# Designing a minibinder against a Burkholderia antitoxin protein

The target is the antitoxin Xre/MbcA/ParS-like toxin-binding domain-containing protein from the Burkholderia cepacia complex.

Target sequence: MIAGAVRREVTRQLLMIESQRESDSLRAVRAYARKVFGSTAIADRGLQRPSVRLGGESPVTWLQHHNDPAEVYGALDAIAYGTPV

Starting binder sequence: SLIEAFLAFVKAYYRHQKGLGVSDEELLNKAEKVLEKMKEEGVSEKELQKRVLSDPEIIKELAKELNVSPEEAKTLVKKGINFLAFMAPPNQ

Predicted structure:
């Protein structure tokens, strides 16, 4: 009984930590996108659009489903530097 | 034509980045116009890039109009293509 309550609380805390990490990743990606596009509005529209590179998911949705934002940063870097997609 | 629409977009993109009087709406409208023409003609982003980068007169004219080097003009073309690819809806 006491052990079960401790497990539930530890599980709850782990879920909260993962949610915060995902939120921090999105915040960082938005900041970079704003720099790349030169506009918050353009960046926000771009991050919410589905992308073939991301399997049909938007960058926002991608970051919710994956712990590694590398594909999103790769797409933004391509715009910033003109490198191959 | 598609090439003319694309070059207008690239010029707008550069000027927007430099704060030279191009609004978000103007830039997005020009981007959408290029995407529409690409869909109408069945031309991919990679194919459009190849056509533009393989024509030295296009690059020279773009560089002259923006007052940048030909190498910088080529980089702007690549950035513009990647902007369009990022903004394109899936299944185009």
């Amino acid at each position: 009984m006491i052990a079960g309550a401790v497990r539930r609380e530890v599980t709850r805390q782990l879920l909260m930590i993962e949610s915060q990490r995902e939120s921090d990743s999105l915040r960082a990606v938005r900041a970079y996108a704003r720099k790349v596009f030169g506009s918050t509005a353009i960046a926000d529209r771009g991050l919410q659009r589905p992308s073939v590179r991301l399997g049909g998911e938007s960058p926002v949705t991608w970051l919710q489903h994956h712990n590694d934002p590398a594909e999103v940063y790769g797409a933004l870097d391509a715009i910033a530097y003109g490198t191959p997609v | 034509s598609l090439i003319e629409a694309f070059l207008a977009f690239v010029k707008a993109y550069y000027r927007h980045q430099k704060g030279l009087g191009v609004s978000d709406e103007e830039l997005l409208n020009k981007a959408e116009k290029v995407l529409e023409k690409m869909k109408e003609e069945g031309v991919s982003e990679k194919e459009l890039q190849k056509r533009v980068l393989s024509d030295p007169e296009i690059i020279k004219e773009l560089a002259k109009e923006l007052n940048v080097s030909p190498e910088e003009a080529k980089t702007l073309v690549k950035k513009g293509i990647n902007f369009l690819a990022f903004m394109a809806p899936p299944n185009q």

Every structure here, and every gain, loss or lack of effect, is computed rather than measured.

## Step 1: Leu27Pro

Problem: What happens when Leu27Pro puts a proline in helix 2 of the starting binder?

Solution: Predicted affinity is lower, so the starting design remains the running best. Leucine only grazes target Ile42, whereas proline packs against it. Binder Tyr13 gains a hydrogen bond to the backbone of target Val36, but binder Asp24 loses its packing on target Ile42. Proline lacks a backbone NH and may distort the helix.

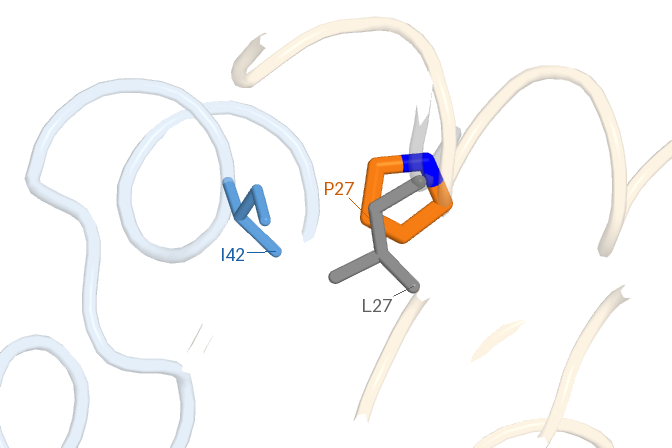
Leu27Pro beside target Ile42, with the old side chain in gray, the new one in orange and the target in blue. In every panel, a dashed line is a polar contact in that particular model; the description keeps to bonds found in a majority of the models.

## Step 2: Asn82Val

Problem: How does the design fare with Asn82Val, a polar-to-hydrophobic change in binder helix 5?

Solution: It ranks far lower, and the change is dropped. Asparagine hydrogen-bonds to the backbone of target Ala78 and Thr83 and rests against Ala78 and Ile79. The variant cannot be placed reliably on the target, so its contacts are unknown. Valine branches close to the backbone and may fit this spot poorly.

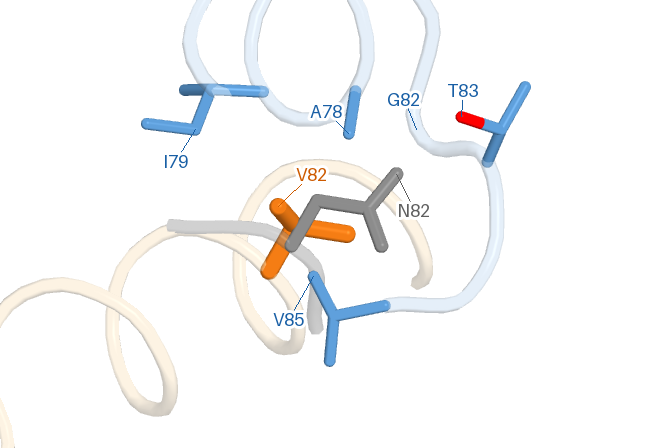
Asn82Val with target Ala78, Ile79, Gly82, Thr83 and Val85.

## Step 3: Pro89Thr

Problem: What does Pro89Thr do in the loop following binder helix 5?

Solution: Predicted affinity is higher, making this the running best. Proline brushes target Arg49, and threonine makes similarly light contact with Arg49, Pro50 and Val52. Nearby, binder Ala88 gains a backbone-to-backbone hydrogen bond with target Val52, and binder Pro90 settles against target Ser51. Removing the rigid ring probably lets the loop align with the target.

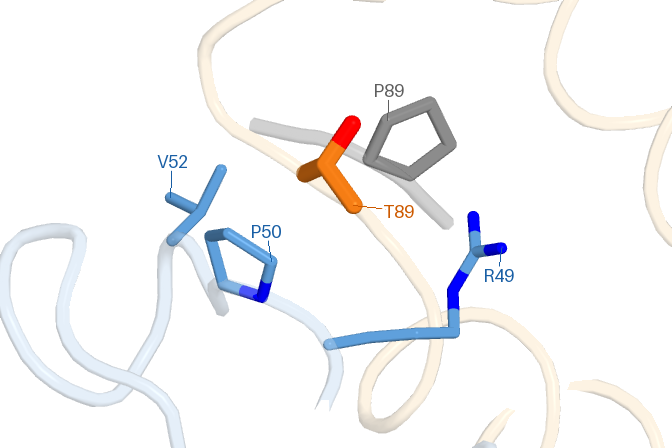
Pro89Thr near target Arg49, Pro50 and Val52.

## Step 4: Gln17Phe

Problem: Gln17Phe exchanges an amide for an aromatic ring in binder helix 1. Where does the variant rank?

Solution: It ranks lower than the running best, so glutamine stays. A hydrogen bond to the backbone of target Phe37 gives way to packing against target Gly38. The ring cannot replace that bond, which suggests that a polar group suits this stretch of backbone better.

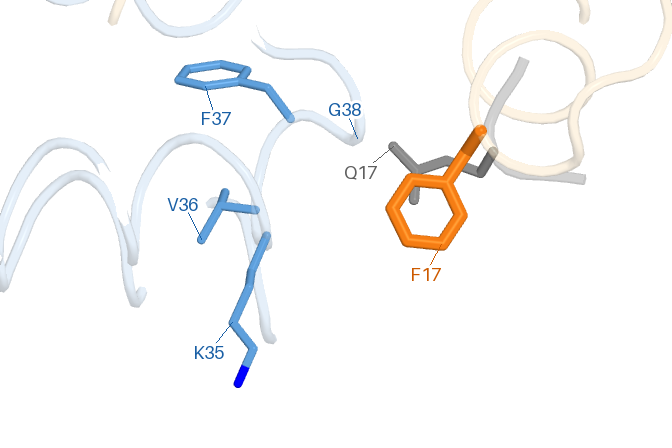
Gln17Phe alongside target Lys35, Val36, Phe37 and Gly38.

## Step 5: Asn82Trp

Problem: What follows when Asn82Trp places a large ring system in binder helix 5?

Solution: Predicted affinity is lower, and asparagine is retained. Tryptophan keeps the packing on target Ala78 and Ile79, extends it to Gly82 and Val85, and hydrogen-bonds to both the backbone and side chain of Thr83. Binder Lys46 and Gln49 also reach target Val85. However, the bond to the backbone of target Ala78 disappears, and accommodating the bulk may cost more than the added contacts return.

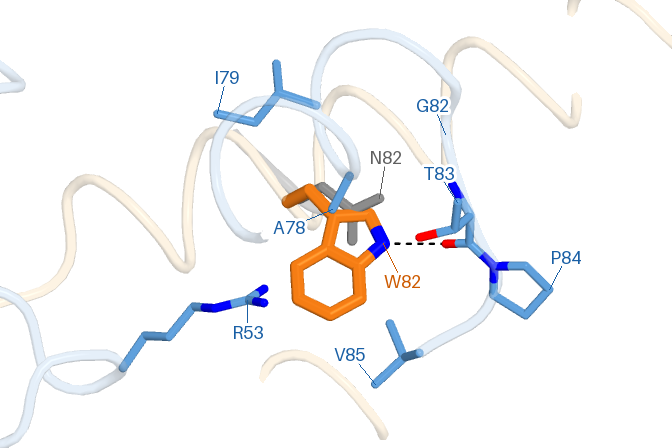
Asn82Trp among target residues including Ala78, Ile79, Gly82, Thr83 and Val85.

## Step 6: Ala88Gln

Problem: Ala88Gln lengthens a side chain in the binder's C-terminal loop. What is the effect?

Solution: The variant ranks higher and becomes the running best. The backbone hydrogen bond with target Val52 persists, and glutamine now also lies against that valine. Its methylene groups plausibly cover nonpolar surface beyond alanine's reach, outweighing the lost contact between binder Pro90 and target Ser51.

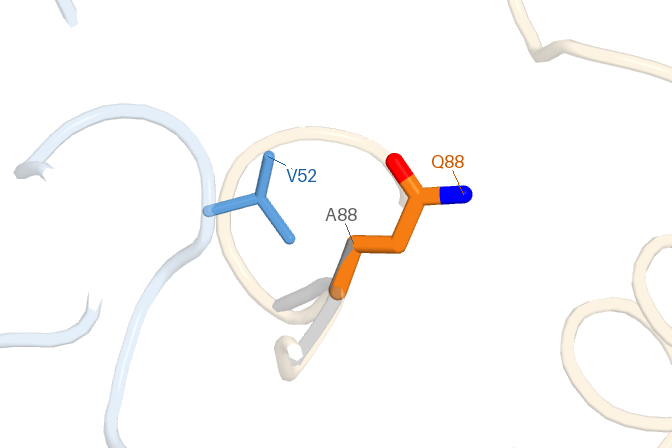
Ala88Gln next to target Val52.

## Step 7: Leu28Lys

Problem: How does the design respond to Leu28Lys, which adds a positive charge to binder helix 2?

Solution: Predicted affinity is far lower, so leucine stays. Leucine nestles against target Ile42 and Arg45, while the lysine variant yields no trustworthy bound arrangement. A likely reason is that the charge would sit beside both a hydrophobic isoleucine and a positively charged arginine.

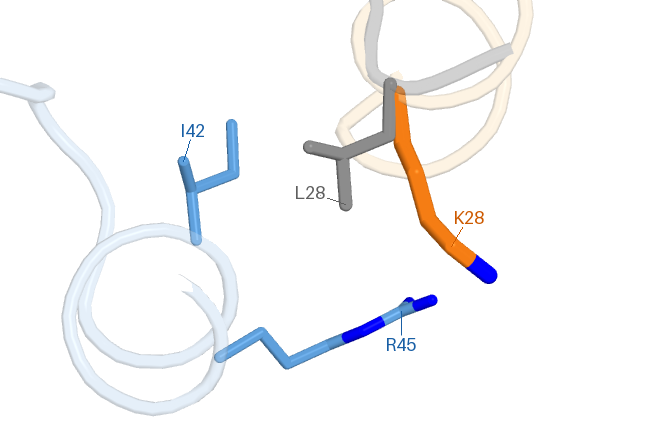
Leu28Lys, overlaid on the earlier design's pose, with target Ile42 and Arg45.

## Step 8: Met87Leu

Problem: Met87Leu swaps one hydrophobic residue for another in binder helix 5. Does the ranking move?

Solution: The design ranks much lower, and the change is discarded. The backbone hydrogen bond to target Arg49 survives, but methionine's packing against target Phe37 and Gly46 is gone. Shorter and branched, leucine apparently cannot reach the same surface despite its similar chemistry.

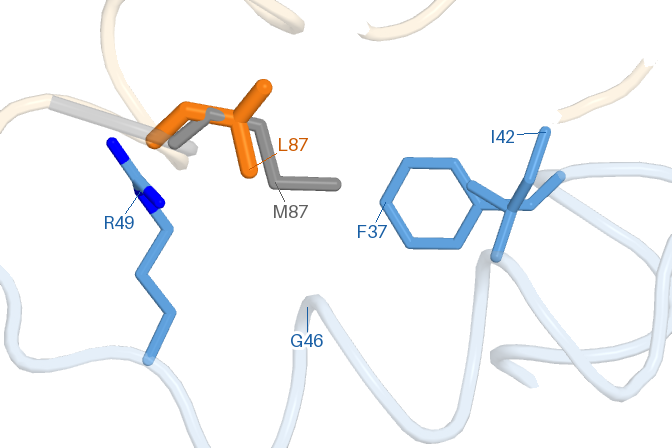
Met87Leu with target Phe37, Ile42, Gly46 and Arg49.

## Step 9: Gln88Ser

Problem: What comes of Gln88Ser, which puts a small polar residue in the binder's C-terminal loop?

Solution: Serine gives lower predicted affinity, so glutamine is carried forward. The backbone still pairs with target Val52, but the packing against it is lost. Alanine lacks that packing too, which supports the idea that side-chain reach matters here.

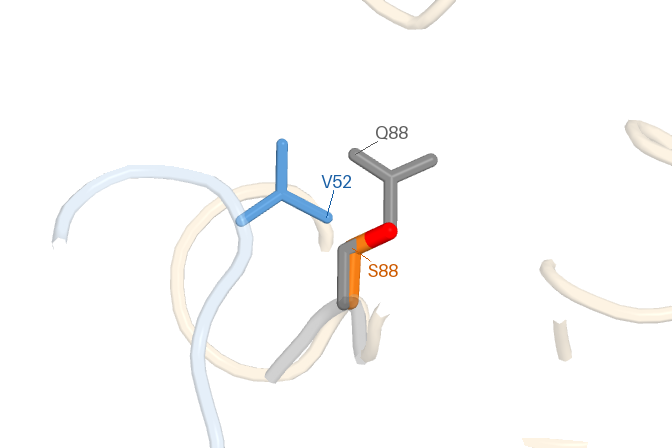
Gln88Ser beside target Val52.

## Step 10: Lys79Met

Problem: Lys79Met removes a charge from binder helix 5 while keeping a long side chain. How does it compare?

Solution: It ranks far lower, and lysine remains. Lysine hydrogen-bonds to the backbone of target Ala80 and lies along Ala80 and Tyr81. Methionine only skims target Ile79 through Gly82. The amino group probably tethers lysine to a backbone carbonyl at the end of the target helix, holding its carbon chain in place.

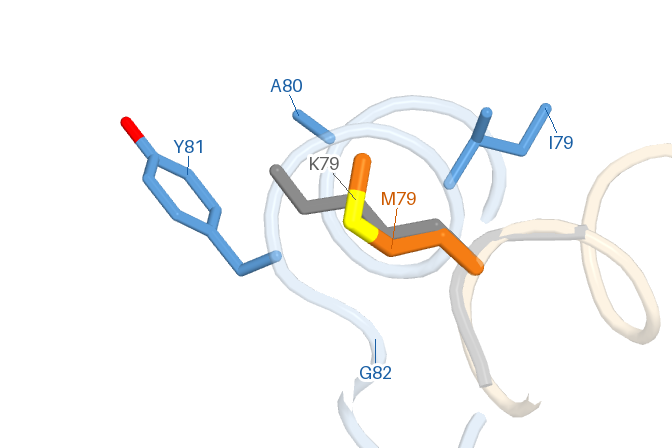
Lys79Met facing target Ile79, Ala80, Tyr81 and Gly82.

## Step 11: Met87Phe

Problem: What happens when Met87Phe brings an aromatic ring into binder helix 5?

Solution: Predicted affinity is higher, and the change joins the running best. Phenylalanine preserves the contacts with target Phe37 and Gly46 and the backbone hydrogen bond to Arg49, while adding packing against Arg45 and Arg49. Binder Leu28 loses its contact with target Arg45, as does binder Phe86 with target Pro59. The broad ring seems to fill this site well enough to compensate.

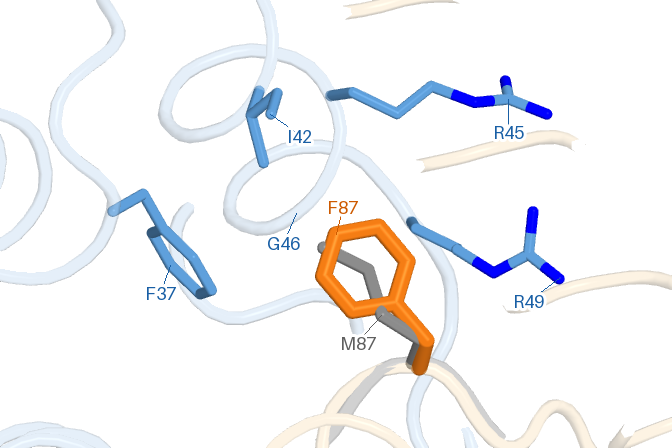
Met87Phe with target Phe37, Ile42, Arg45, Gly46 and Arg49.

## Step 12: Phe86Trp

Problem: Phe86Trp enlarges the neighbouring aromatic residue in binder helix 5. What is the result?

Solution: The variant ranks far lower and is set aside. Tryptophan retains phenylalanine's contacts with target Phe37, Gly46, Ala75, Leu76 and Ile79, adds Leu47 and Pro59, and hydrogen-bonds to the Gly46 backbone. Yet binder Gln17 loses its bond to target Phe37, and binder Gln88 its packing on target Val52. The larger ring may push the rest of the binder out of position.

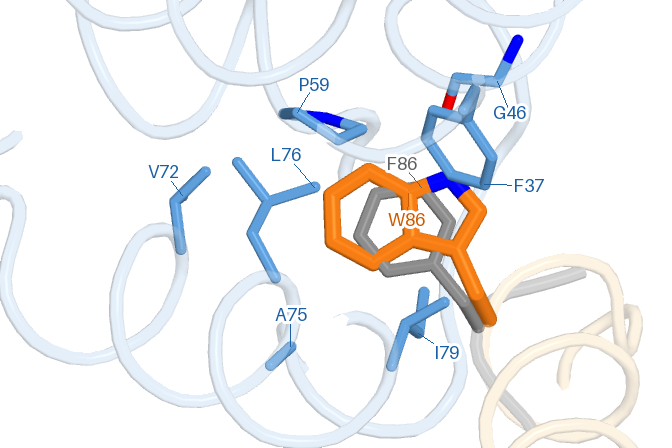
Phe86Trp amid target Phe37, Gly46, Pro59, Val72, Ala75, Leu76 and Ile79.

## Step 13: Thr89Pro

Problem: With binder Phe87 and Gln88 now in place, what does restoring the original loop residue through Thr89Pro do?

Solution: Predicted affinity is lower, so threonine is kept. In the running best it packs against target Arg49, whereas proline only grazes Arg49, Pro50 and Val52. Binder Pro90 regains its contact with target Ser51, but this appears insufficient to offset the loss.

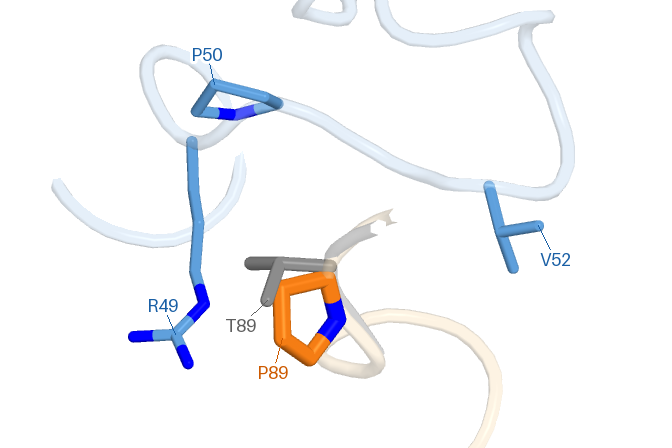
Thr89Pro near target Arg49, Pro50 and Val52.

## Step 14: Lys78Arg

Problem: How does Lys78Arg, an exchange of positive side chains in binder helix 5, affect the design?

Solution: It ranks about the same, leaving the running best as it is. Both residues rest against target Gly82. Arginine's guanidinium group finds no new partner, so either long side chain seems adequate.

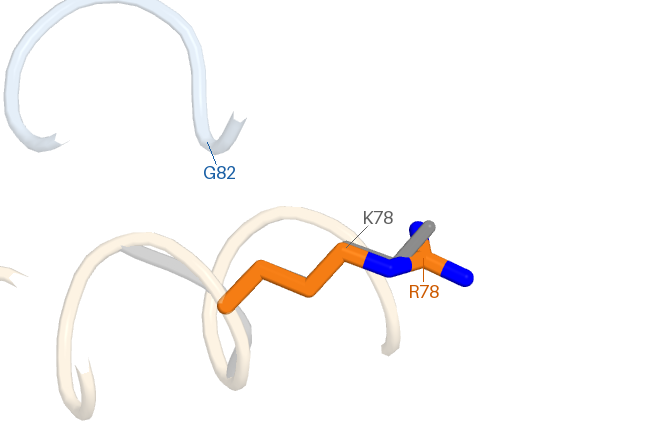
Lys78Arg beside target Gly82.

## Step 15: Asn82Gly

Problem: Asn82Gly removes a side chain from binder helix 5 altogether. What follows?

Solution: Predicted affinity is essentially unchanged, and asparagine stays. Glycine gives up the hydrogen bonds to target Ala78 and Thr83 and makes only faint contact with Ala78, Ile79 and Val85. Meanwhile, binder Lys46 and Ala85 gain packing on target Val85, and binder Lys79 on target Ile79, which may compensate. Taken with valine and tryptophan, this suggests that the site tolerates empty space better than ill-fitting bulk.

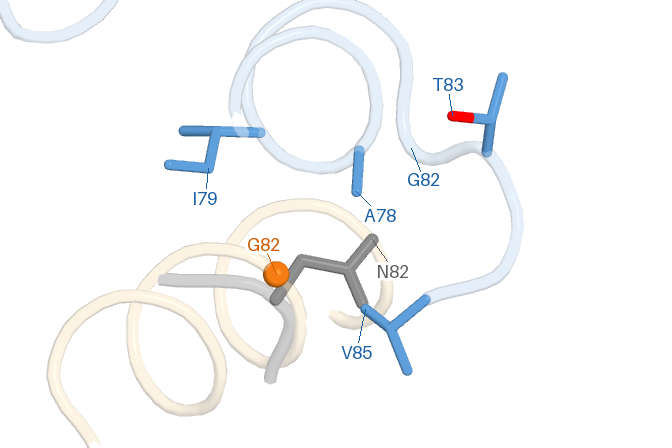
Asn82Gly with target Ala78, Ile79, Gly82, Thr83 and Val85.

## Step 16: Gln17Arg

Problem: Where does the design rank when Gln17Arg adds length and charge in binder helix 1?

Solution: It is roughly level with the running best and is not adopted. Glutamine hydrogen-bonds to the backbone of target Val36 and Phe37, and arginine shifts this bonding to Lys35 and Val36. Binder Phe86 also regains contact with target Pro59. Unlike phenylalanine, both side chains donate hydrogen bonds, which is probably what this position needs.

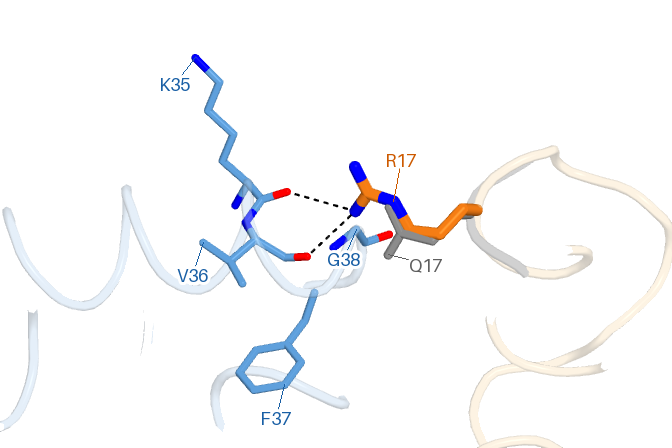
Gln17Arg alongside target Lys35, Val36, Phe37 and Gly38.

## Step 17: Tyr13Phe

Problem: Tyr13Phe deletes a hydroxyl group in binder helix 1. What is the effect?

Solution: Predicted affinity holds about steady, and tyrosine remains. Either ring makes only glancing contact with target Ile79, so the hydroxyl seems to contribute little. Binder Leu27 gains packing against target Ile42 without a clear benefit.

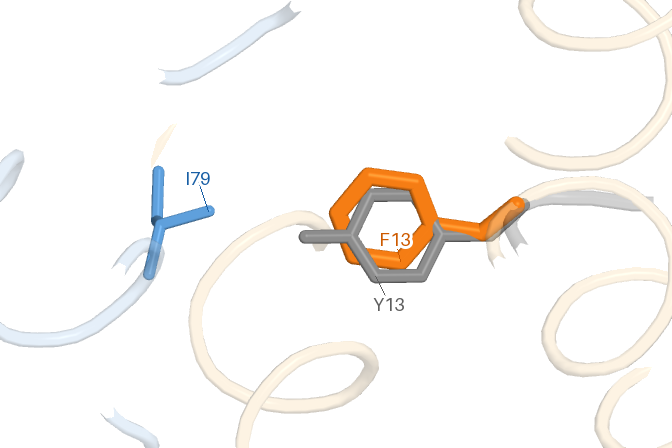
Tyr13Phe near target Ile79.

## The final design

The overall best design carries Met87Phe/Ala88Gln/Pro89Thr. It ranks far higher than the starting binder, and its interface is predicted with confidence.

Final binder sequence: SLIEAFLAFVKAYYRHQKGLGVSDEELLNKAEKVLEKMKEEGVSEKELQKRVLSDPEIIKELAKELNVSPEEAKTLVKKGINFLAFFQTPNQ

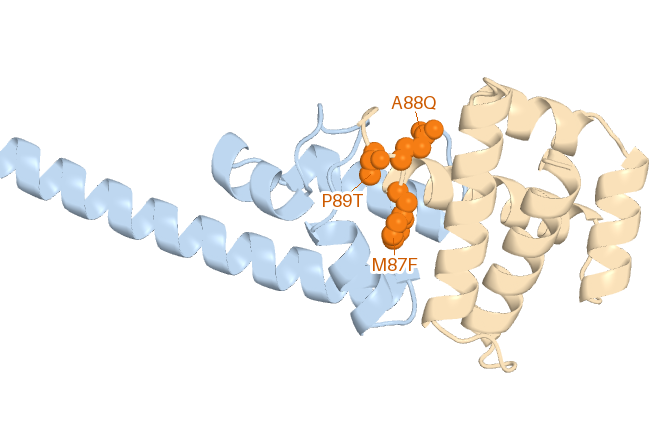
The whole final complex, with the target in pale blue, the binder in pale orange and the side chains that differ from the start as orange spheres.

## What this target wants from a binder

The predictions favor a closely fitted aromatic core on binder helix 5. Binder Phe83, Phe86 and Phe87 gather around target Phe37 and together cover target Ile42, Gly46, Ala75, Leu76 and Ile79. Phenylalanine is the best of the residues tried at both 86 and 87. On helix 2, hydrophobic binder Leu28 adds cover for target Ile42.

Around this core, the models favor hydrogen bonds to the target's backbone, from lysine at binder position 79 and a donor such as glutamine or arginine at 17. Position 82 accepts asparagine or glycine, and position 78 lysine or arginine. The final model also has binder Asp24 hydrogen-bonded to target Ser39 and binder Glu32 in a salt bridge with target Arg49, though no step tests either position.

In the C-terminal loop, predicted affinity is higher with threonine at binder position 89, which seems to let the backbone pair with target Val52, and with glutamine at 88 to pack against that valine.

The predictions disfavor proline at binder positions 27 and 89, lysine at 28, phenylalanine at 17, methionine at 79, valine at 82, leucine at 87 and short side chains at 88. They also disfavor tryptophan at 82 and 86, where the design ranks lower despite making more local contacts.